# Binding the strands and loop of a DUF5666 protein

The target is a DUF5666 domain-containing protein from Burkholderiales: MMKLNSLMQTTVLAMGMAVMGSALAHGPAKAEHGGIVQVANDVGFELVAEADGATIYLTDHGLPMSSTGISGKITVLQGTQKAEAAIKAAGDNKLRADGVKIASGAKIVAVLDNVEEKTATVRFAVK

The starting design is a 63-residue minibinder: PNLSIDSEGVSEEARKLIVPFLDKVWGEPNPDDKFFDDFVAELKAKGVKGLEGLSEAWDVVTA

Modelled complex:
């Protein structure tokens, strides 16, 4: 009885998983913390503006991504005025920048080093 | 905090022209520096003052 193997060739297509993702149960990145979400290289970045700074939360395929080893610079353009601050890992999936004020109408550029071994530039527009 | 915030050199009339320009450029890939130069020239021809921070704003928007 050689039953072997004709049934062992089951190929699972990643495309099937992608189709289920397009069913919107796991669709576009969503704000988990009330911030602004942008996606770069399949990494989700949620910026939350706070009284004297900002927190950026990282997700990878819908799951929290460790911020360890990631650093960078945030630049905030408020009207015609520019402010800059360092971005530092803040534990878990968080990055933190202090000493900037972010209000309605701000344009924000975050340049992040070591995001999956690459530099990521993420842009946010605050309504 | 690294740079000064809140320069009061920009008039309300100037801001009404500059902010929409920056919003328009914000999403452009690789905007041409001539686009900036032409905008600056247009503002100067209109007598707009307080353009000192505009080059820095351009750098942020096009970064």
């Amino acid at each position: 009885m050689m039953k072997l193997n004709s049934l062992m060739q089951t190929t699972v297509l990643a495309m099937g998983m992608a189709v289920m993702g397009s069913a919107l149960a796991h669709g576009p990145a969503k704000a988990e913390h009330g911030g602004i979400v942008q996606v770069a290289n399949d990494v989700g970045f949620e910026l939350v503006a706070e009284a004297d700074g900002a927190t950026i939360y990282l997700t990878d395929h819908g799951l929290p991504m460790s911020s360890t080893g990631i650093s960078g610079k945030i630049t905030v353009l408020q009207g015609t005025q520019k402010a800059e601050a360092a971005i530092k890992a803040a534990g878990d999936n968080k990055l933190r920048a202090d000493g900037v004020k972010i209000a309605s109408g701000a344009k924000i550029v975050a340049v992040l080093d070591n995001v999956e071994e690459k530099t990521a530039t993420v842009r946010f527009a605050v309504k | 905090p690294n740079l000064s915030i809140d320069s009061e050199g920009v008039s309300e009339e100037a801001r009404k022209l500059i902010v929409p320009f920056l919003d328009k450029v914000w999403g452009e890939p690789n905007p041409d520096d001539k686009f900036f130069d032409d905008f600056v020239a247009e503002l100067k021809a209109k007598g707009v003052k307080g353009l000192e921070g505009l080059s820095e704003a351009w750098d942020v928007v096009t970064a």

The site consists mostly of β-strand. On one part of it, target T75, L77 and K82 flank a loop containing G79 and T80. Binder helix 3 lies against these strands through E56, A57 and V60, while binder I18 touches the loop. The other part comprises target K107 to V109 and R123 to A125, and it receives D23 and W26 of binder helix 1 along with the binder's C-terminus.

All structures and effects on binding described here are computed, not measured.

## Helix 3 and positions away from the contact face

Trial 1 makes the swap V60N in helix 3, where the valine rests on target T75, L77 and K82. The variant is predicted to bind worse, and the starting design remains the current lead. No reliable pose emerges, so the new contacts are unknown. Asparagine is close to valine in size, but its amide probably pays a price for shedding water against a largely nonpolar patch.

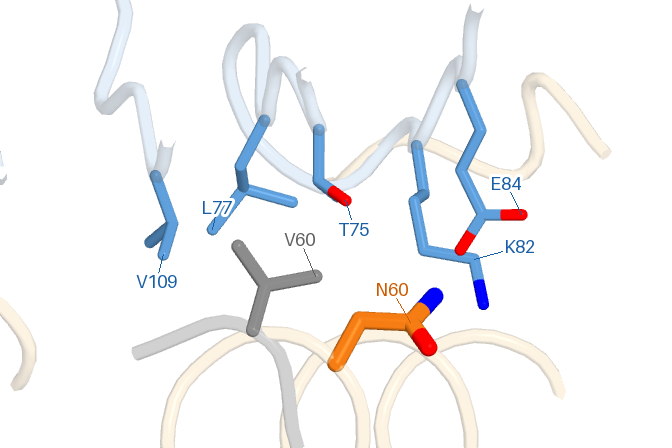
V60N, with the old side chain in gray, the new one in orange, and target T75, L77, K82, E84 and V109 in blue. Each close-up shows one of several predicted models, with close polar atoms joined by dashes; some don't hold up in repeat predictions, and the text doesn't count them.

Trial 2, D32T+D33E, changes a binder loop residue and its neighbor in helix 2, neither of which has a steady contact with the target. The pair is predicted to be beneficial and joins the current lead. The new residues also stay clear of the target, so contacts do not explain the gain.

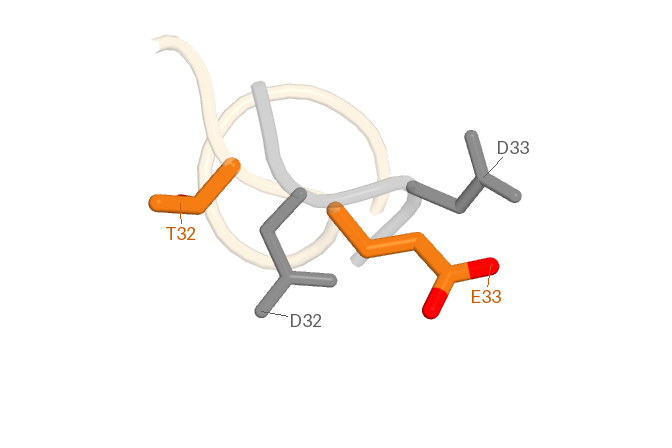
D32T+D33E, with no target residue near enough to be drawn.

Trial 3 is I5L+G27D. Binder I5 only grazes target T80, and G27 in helix 1 has no regular partner. Together the swaps are expected to enhance affinity, and both are kept. Neither new residue holds a contact in this model. Replacing a flexible glycine may steady the helix, but that effect cannot be separated from the change at position 5.

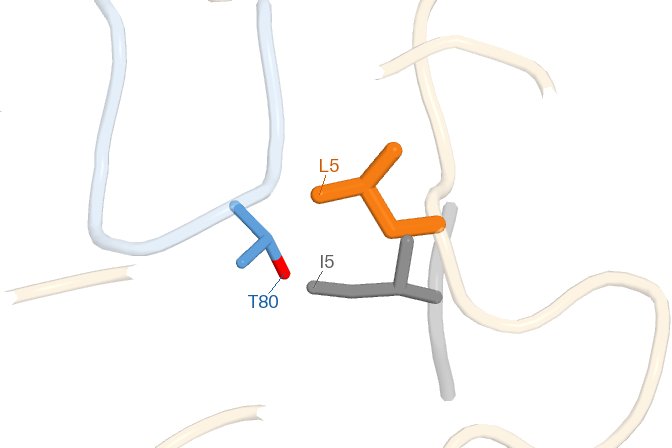
I5L beside target T80.

## Helix 1 and the N-terminus

Trial 4 combines I18N+W26D. Binder I18 touches target T80, while W26 spreads over K107, V109, R123, F124 and A125 and has a backbone hydrogen bond with R123. The combination is predicted to be strongly deleterious and is dropped. The binder cannot be placed with confidence. A small, charged aspartate is unlikely to replace the broad packing of an indole ring, though losing the isoleucine may also contribute.

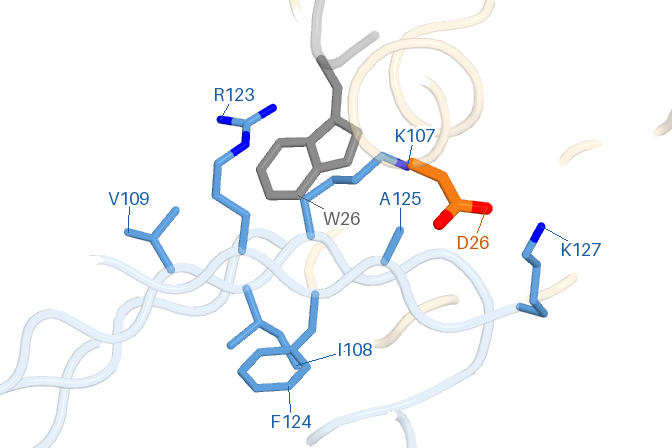
W26D among target K107, V109, R123, F124 and A125.

Trial 5 tests P1S at the binder's N-terminus, where proline makes no lasting contact. The swap is predicted to stabilize the complex and is carried forward. Serine gains no steady partner here either. It may give the chain end useful freedom, but the contacts offer no direct explanation.

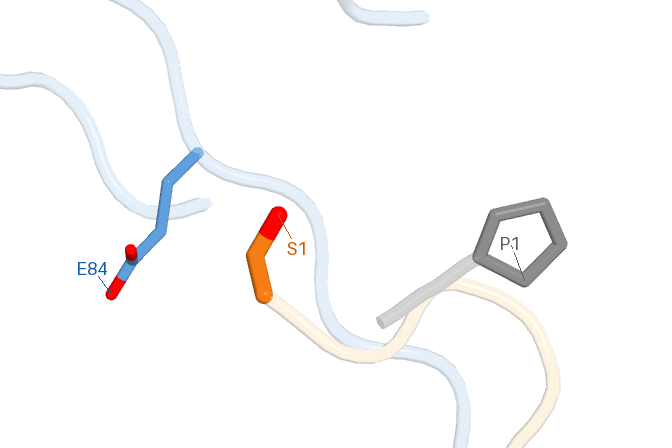
P1S near target E84.

## The salt bridges and the packing beside them

Trial 6, D23E+V60A, alters both the binder's salt bridge to target K107 and the valine on target T75, L77 and K82. It is predicted to bind much worse than the current lead, and no dependable pose results. Glutamate keeps the charge but extends its reach, while alanine removes two methyl groups from the packing surface. Either altered bridge geometry or an underfilled patch could be responsible.

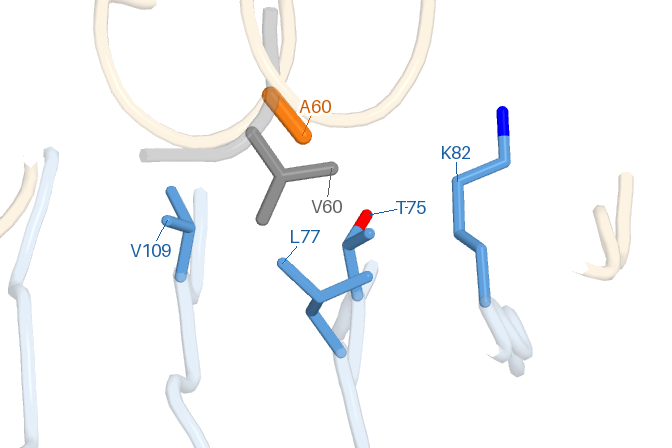
V60A facing target T75, L77, K82 and V109.

Trial 7 introduces A57V in helix 3, where alanine sits against target L77. This single swap is expected to reduce affinity sharply, so alanine stays. The variant's placement is uncertain. Valine branches at its β-carbon, which puts bulk next to the backbone and suits a helix poorly, and that shape may disturb the fit against L77.

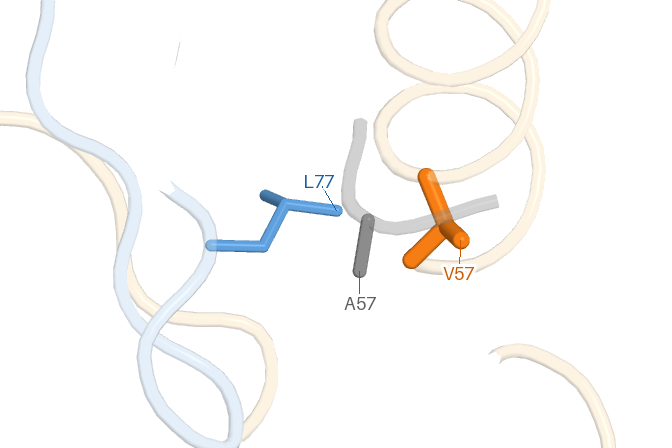
A57V next to target L77.

Trial 8, D23W, replaces the binder aspartate that pairs with target K107. It is predicted to destabilize the complex greatly and is rejected. Although the model gives no trustworthy contacts, tryptophan cannot form a salt bridge. The likely cost is the missing charge, perhaps compounded by the difficulty of accommodating a large ring.

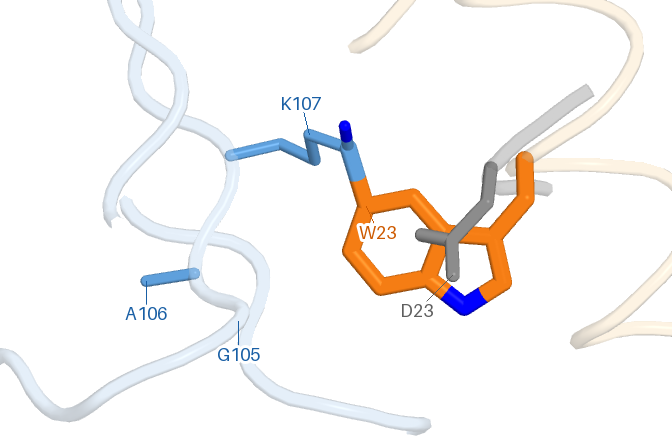
D23W with target G105, A106 and K107.

Trial 9 makes two swaps in helix 3, E56R+V60L. In the current lead, E56 forms a salt bridge with target K82, and V60 touches that lysine as well as T75 and L77. The pair is predicted to be highly deleterious, leaving the current lead unchanged. No clear binding mode is found. Arginine would set a positive charge beside the lysine, and leucine may add a packing mismatch.

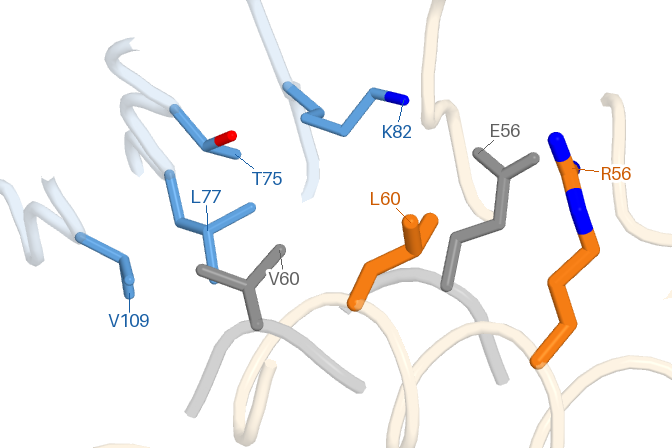
E56R+V60L opposite target T75, L77, K82 and V109.

Trial 10 is D6E+W26A. Binder D6 lies against target Q81, and W26 covers the patch around target V109 and F124. The variant is predicted to bind far worse and is set aside. Its pose is unresolved. Removing the whole indole seems a likelier cause than lengthening an acid by one methylene, although the paired swaps leave this unproven.

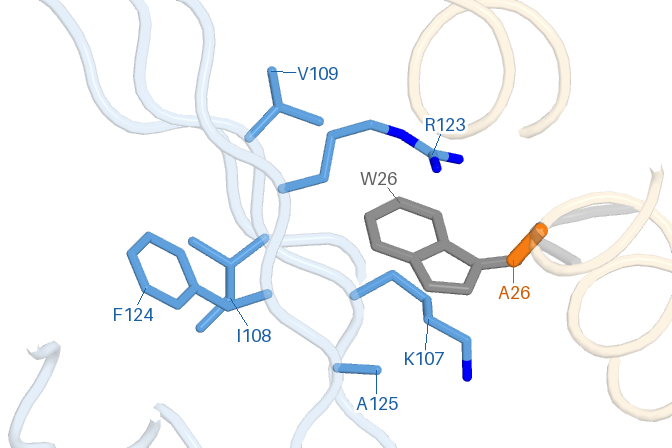
W26A over target K107 to V109 and R123 to A125.

Trial 11, D23Y+E56D, changes the binder acids that pair with target K107 and K82, respectively. The swaps are expected to reduce affinity substantially, and neither is kept. There is no reliable structure to inspect. Tyrosine removes the charge at position 23, as tryptophan does, while aspartate at 56 keeps its charge but may fall short of the lysine.

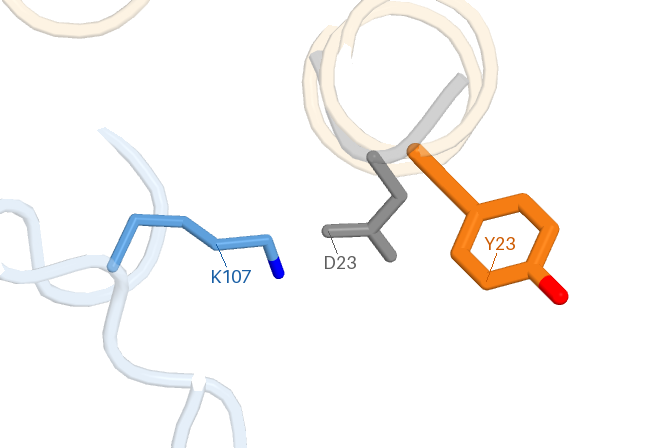
D23Y beside target K107.

## The terminal loops and the helical faces

Trial 12 tests D6T+A63E. Binder D6 touches target Q81, and the terminal A63 contacts V109 and has a backbone hydrogen bond with R123. The result is predicted to be roughly neutral, so the current lead stands. T6 has no steady contact, E63 preserves both interactions of the alanine, and binder R15 now meets target T80. The Q81 contact appears dispensable, and a backbone bond can survive a new side chain, though small gains and losses might also cancel.

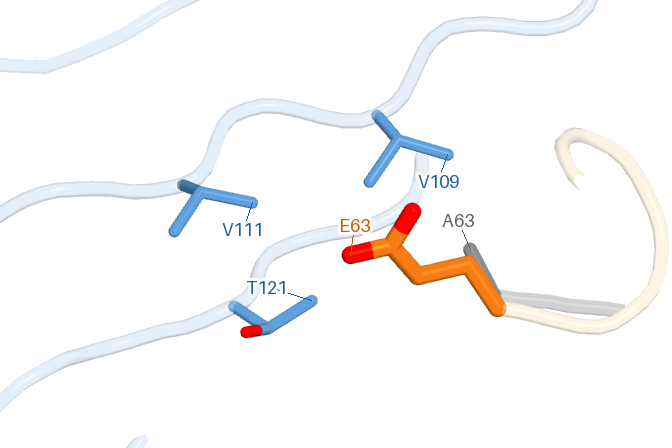
A63E near target V109, V111 and T121.

Trial 13, A57Q+V60L, enlarges two binder residues that share target L77, with V60 also touching T75 and K82. The variant is predicted to bind much worse and is discarded. Q57 contacts L77 and T80 and hydrogen-bonds to the T80 backbone, while L60 keeps T75 and L77 but trades K82 for V109. New contacts evidently need not improve a prediction. Partial burial of the glutamine amide, or a shift imposed by the leucine, may outweigh them.

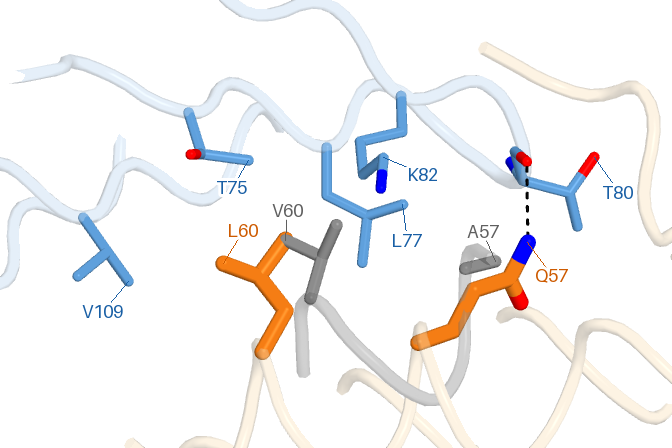
A57Q+V60L with target T75, L77, T80, K82 and V109.

Trial 14 puts polar residues at two nonpolar positions with L5N+V60S. In the current lead, L5 leans on target T80, and V60 lies on T75, L77 and K82. The pair is predicted to destabilize the complex severely and is not retained. The binder has no well-defined placement. As with V60N, a polar group probably suits this patch poorly, and lost packing at position 5 may add to the cost.

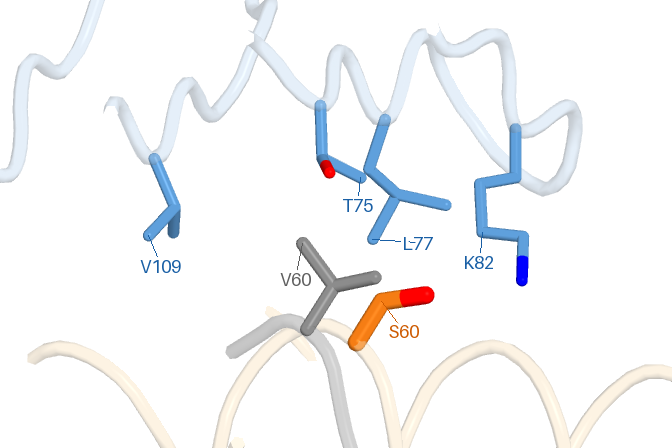
V60S facing target T75, L77, K82 and V109.

Trial 15, E56G+V60L, replaces the acid that pairs with target K82 and the valine packed beside it. It is expected to reduce affinity greatly, and the current lead is kept. No convincing pose is obtained. Glycine gives up the salt bridge and may loosen helix 3. V60L recurs in several poor variants, but always with another swap, so its own share is unknown.

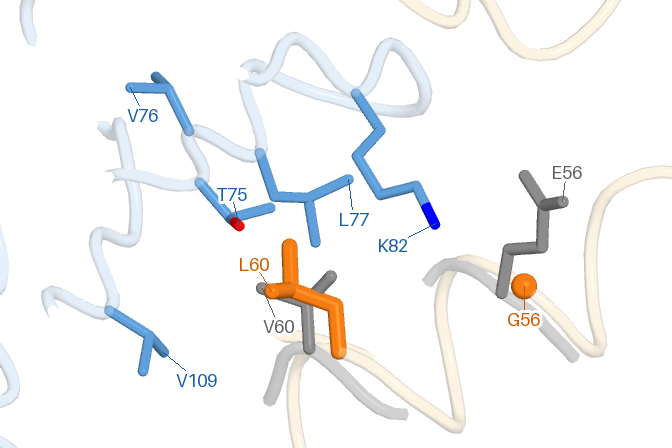
E56G+V60L opposite target T75, L77, K82 and V109.

Trial 16 is W26K+A63D. Both original binder residues contact target V109 and R123, and W26 also reaches K107, F124 and A125. The swaps are predicted to be strongly deleterious and are dropped, with the new contacts left uncertain. Because position 63 accepts an acid in trial 12, suspicion falls mainly on the lysine, which lacks a flat ring and would bring positive charge toward K107 and R123.

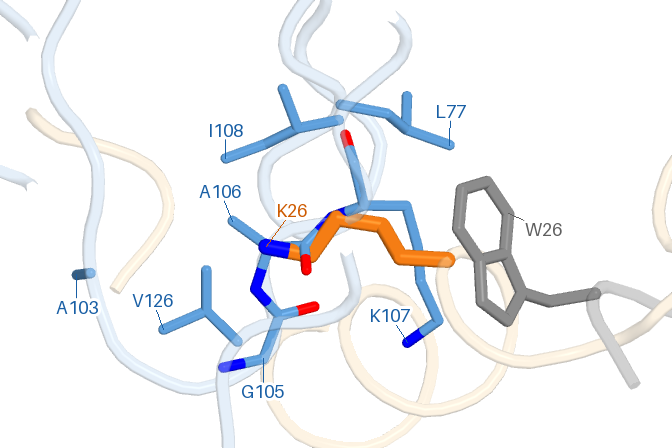
W26K with target L77, A106, K107, I108 and V126.

Trial 17 combines F35I+A57L. Binder F35 in helix 2 has no steady target contact, and A57 touches target L77. The variant is predicted to bind far better and becomes the current lead. L57 reaches both L77 and T80, while I35 stays off the interface. Elsewhere, binder S1 gains a backbone hydrogen bond with target K82, and binder N2 packs against A83 and bonds to the E84 backbone. Binder V60 loses its contact with L77.

Leucine branches farther from the backbone than valine and lacks glutamine's polar amide, so it may fill this space while preserving the helix. F35I could also help by adjusting the binder's fold, and the credit belongs to the pair.

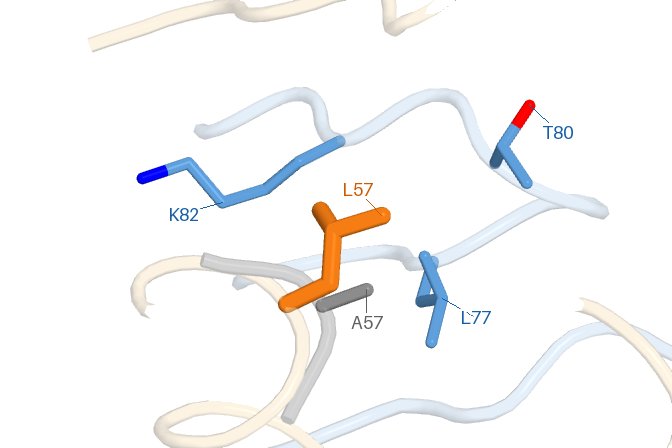
A57L beside target L77, T80 and K82.

## The whole interface

The best-ranked design of the series is that of trial 17: SNLSLDSEGVSEEARKLIVPFLDKVWDEPNPTEKIFDDFVAELKAKGVKGLEGLSELWDVVTA

It carries P1S+I5L+G27D+D32T+D33E+F35I+A57L and is predicted to bind far better than the start, with a confidently modelled interface. Its N-terminal segment runs along target T80 to E84, with backbone-to-backbone hydrogen bonds from binder L3 to K82 and from binder L5 to T80. Binder R15, I18 and V19 cover the target loop at G79 and T80.

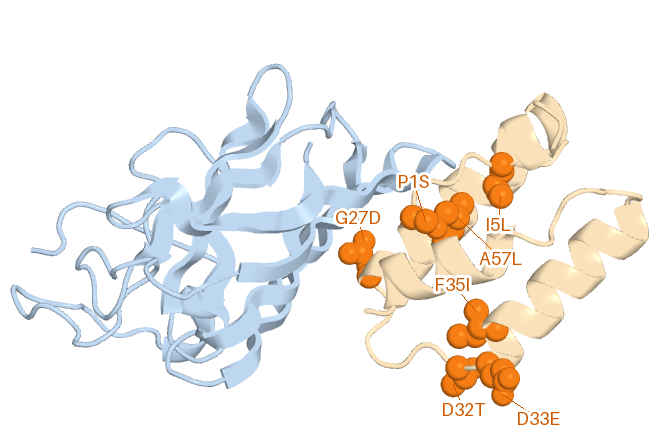
The final complex, with the target in pale blue, the binder in pale orange, and side chains that differ from the start as orange spheres.

For this target, the predictions favor nonpolar packing flanked by acids. On helix 1, that means a broad aromatic at binder position 26, over target V109 and F124, and an aspartate at 23 for target K107. On helix 3, they favor glutamate at 56 for target K82, leucine at 57 for L77 and T80, and a compact valine at 60 for T75 and K82. The preferences for W26, E56 and L57 rest on paired swaps and are correspondingly less certain. Both chain ends supply backbone hydrogen bonds, and positions 6 and 63 appear to allow some variation.

The predictions argue against small or charged replacements for W26, removing or reversing the charge of either bridging acid, β-branching at 57, and polar residues at 60. Even conservative changes of length at 23, 56 or 60 deserve caution, since each appears only in variants predicted to bind much worse.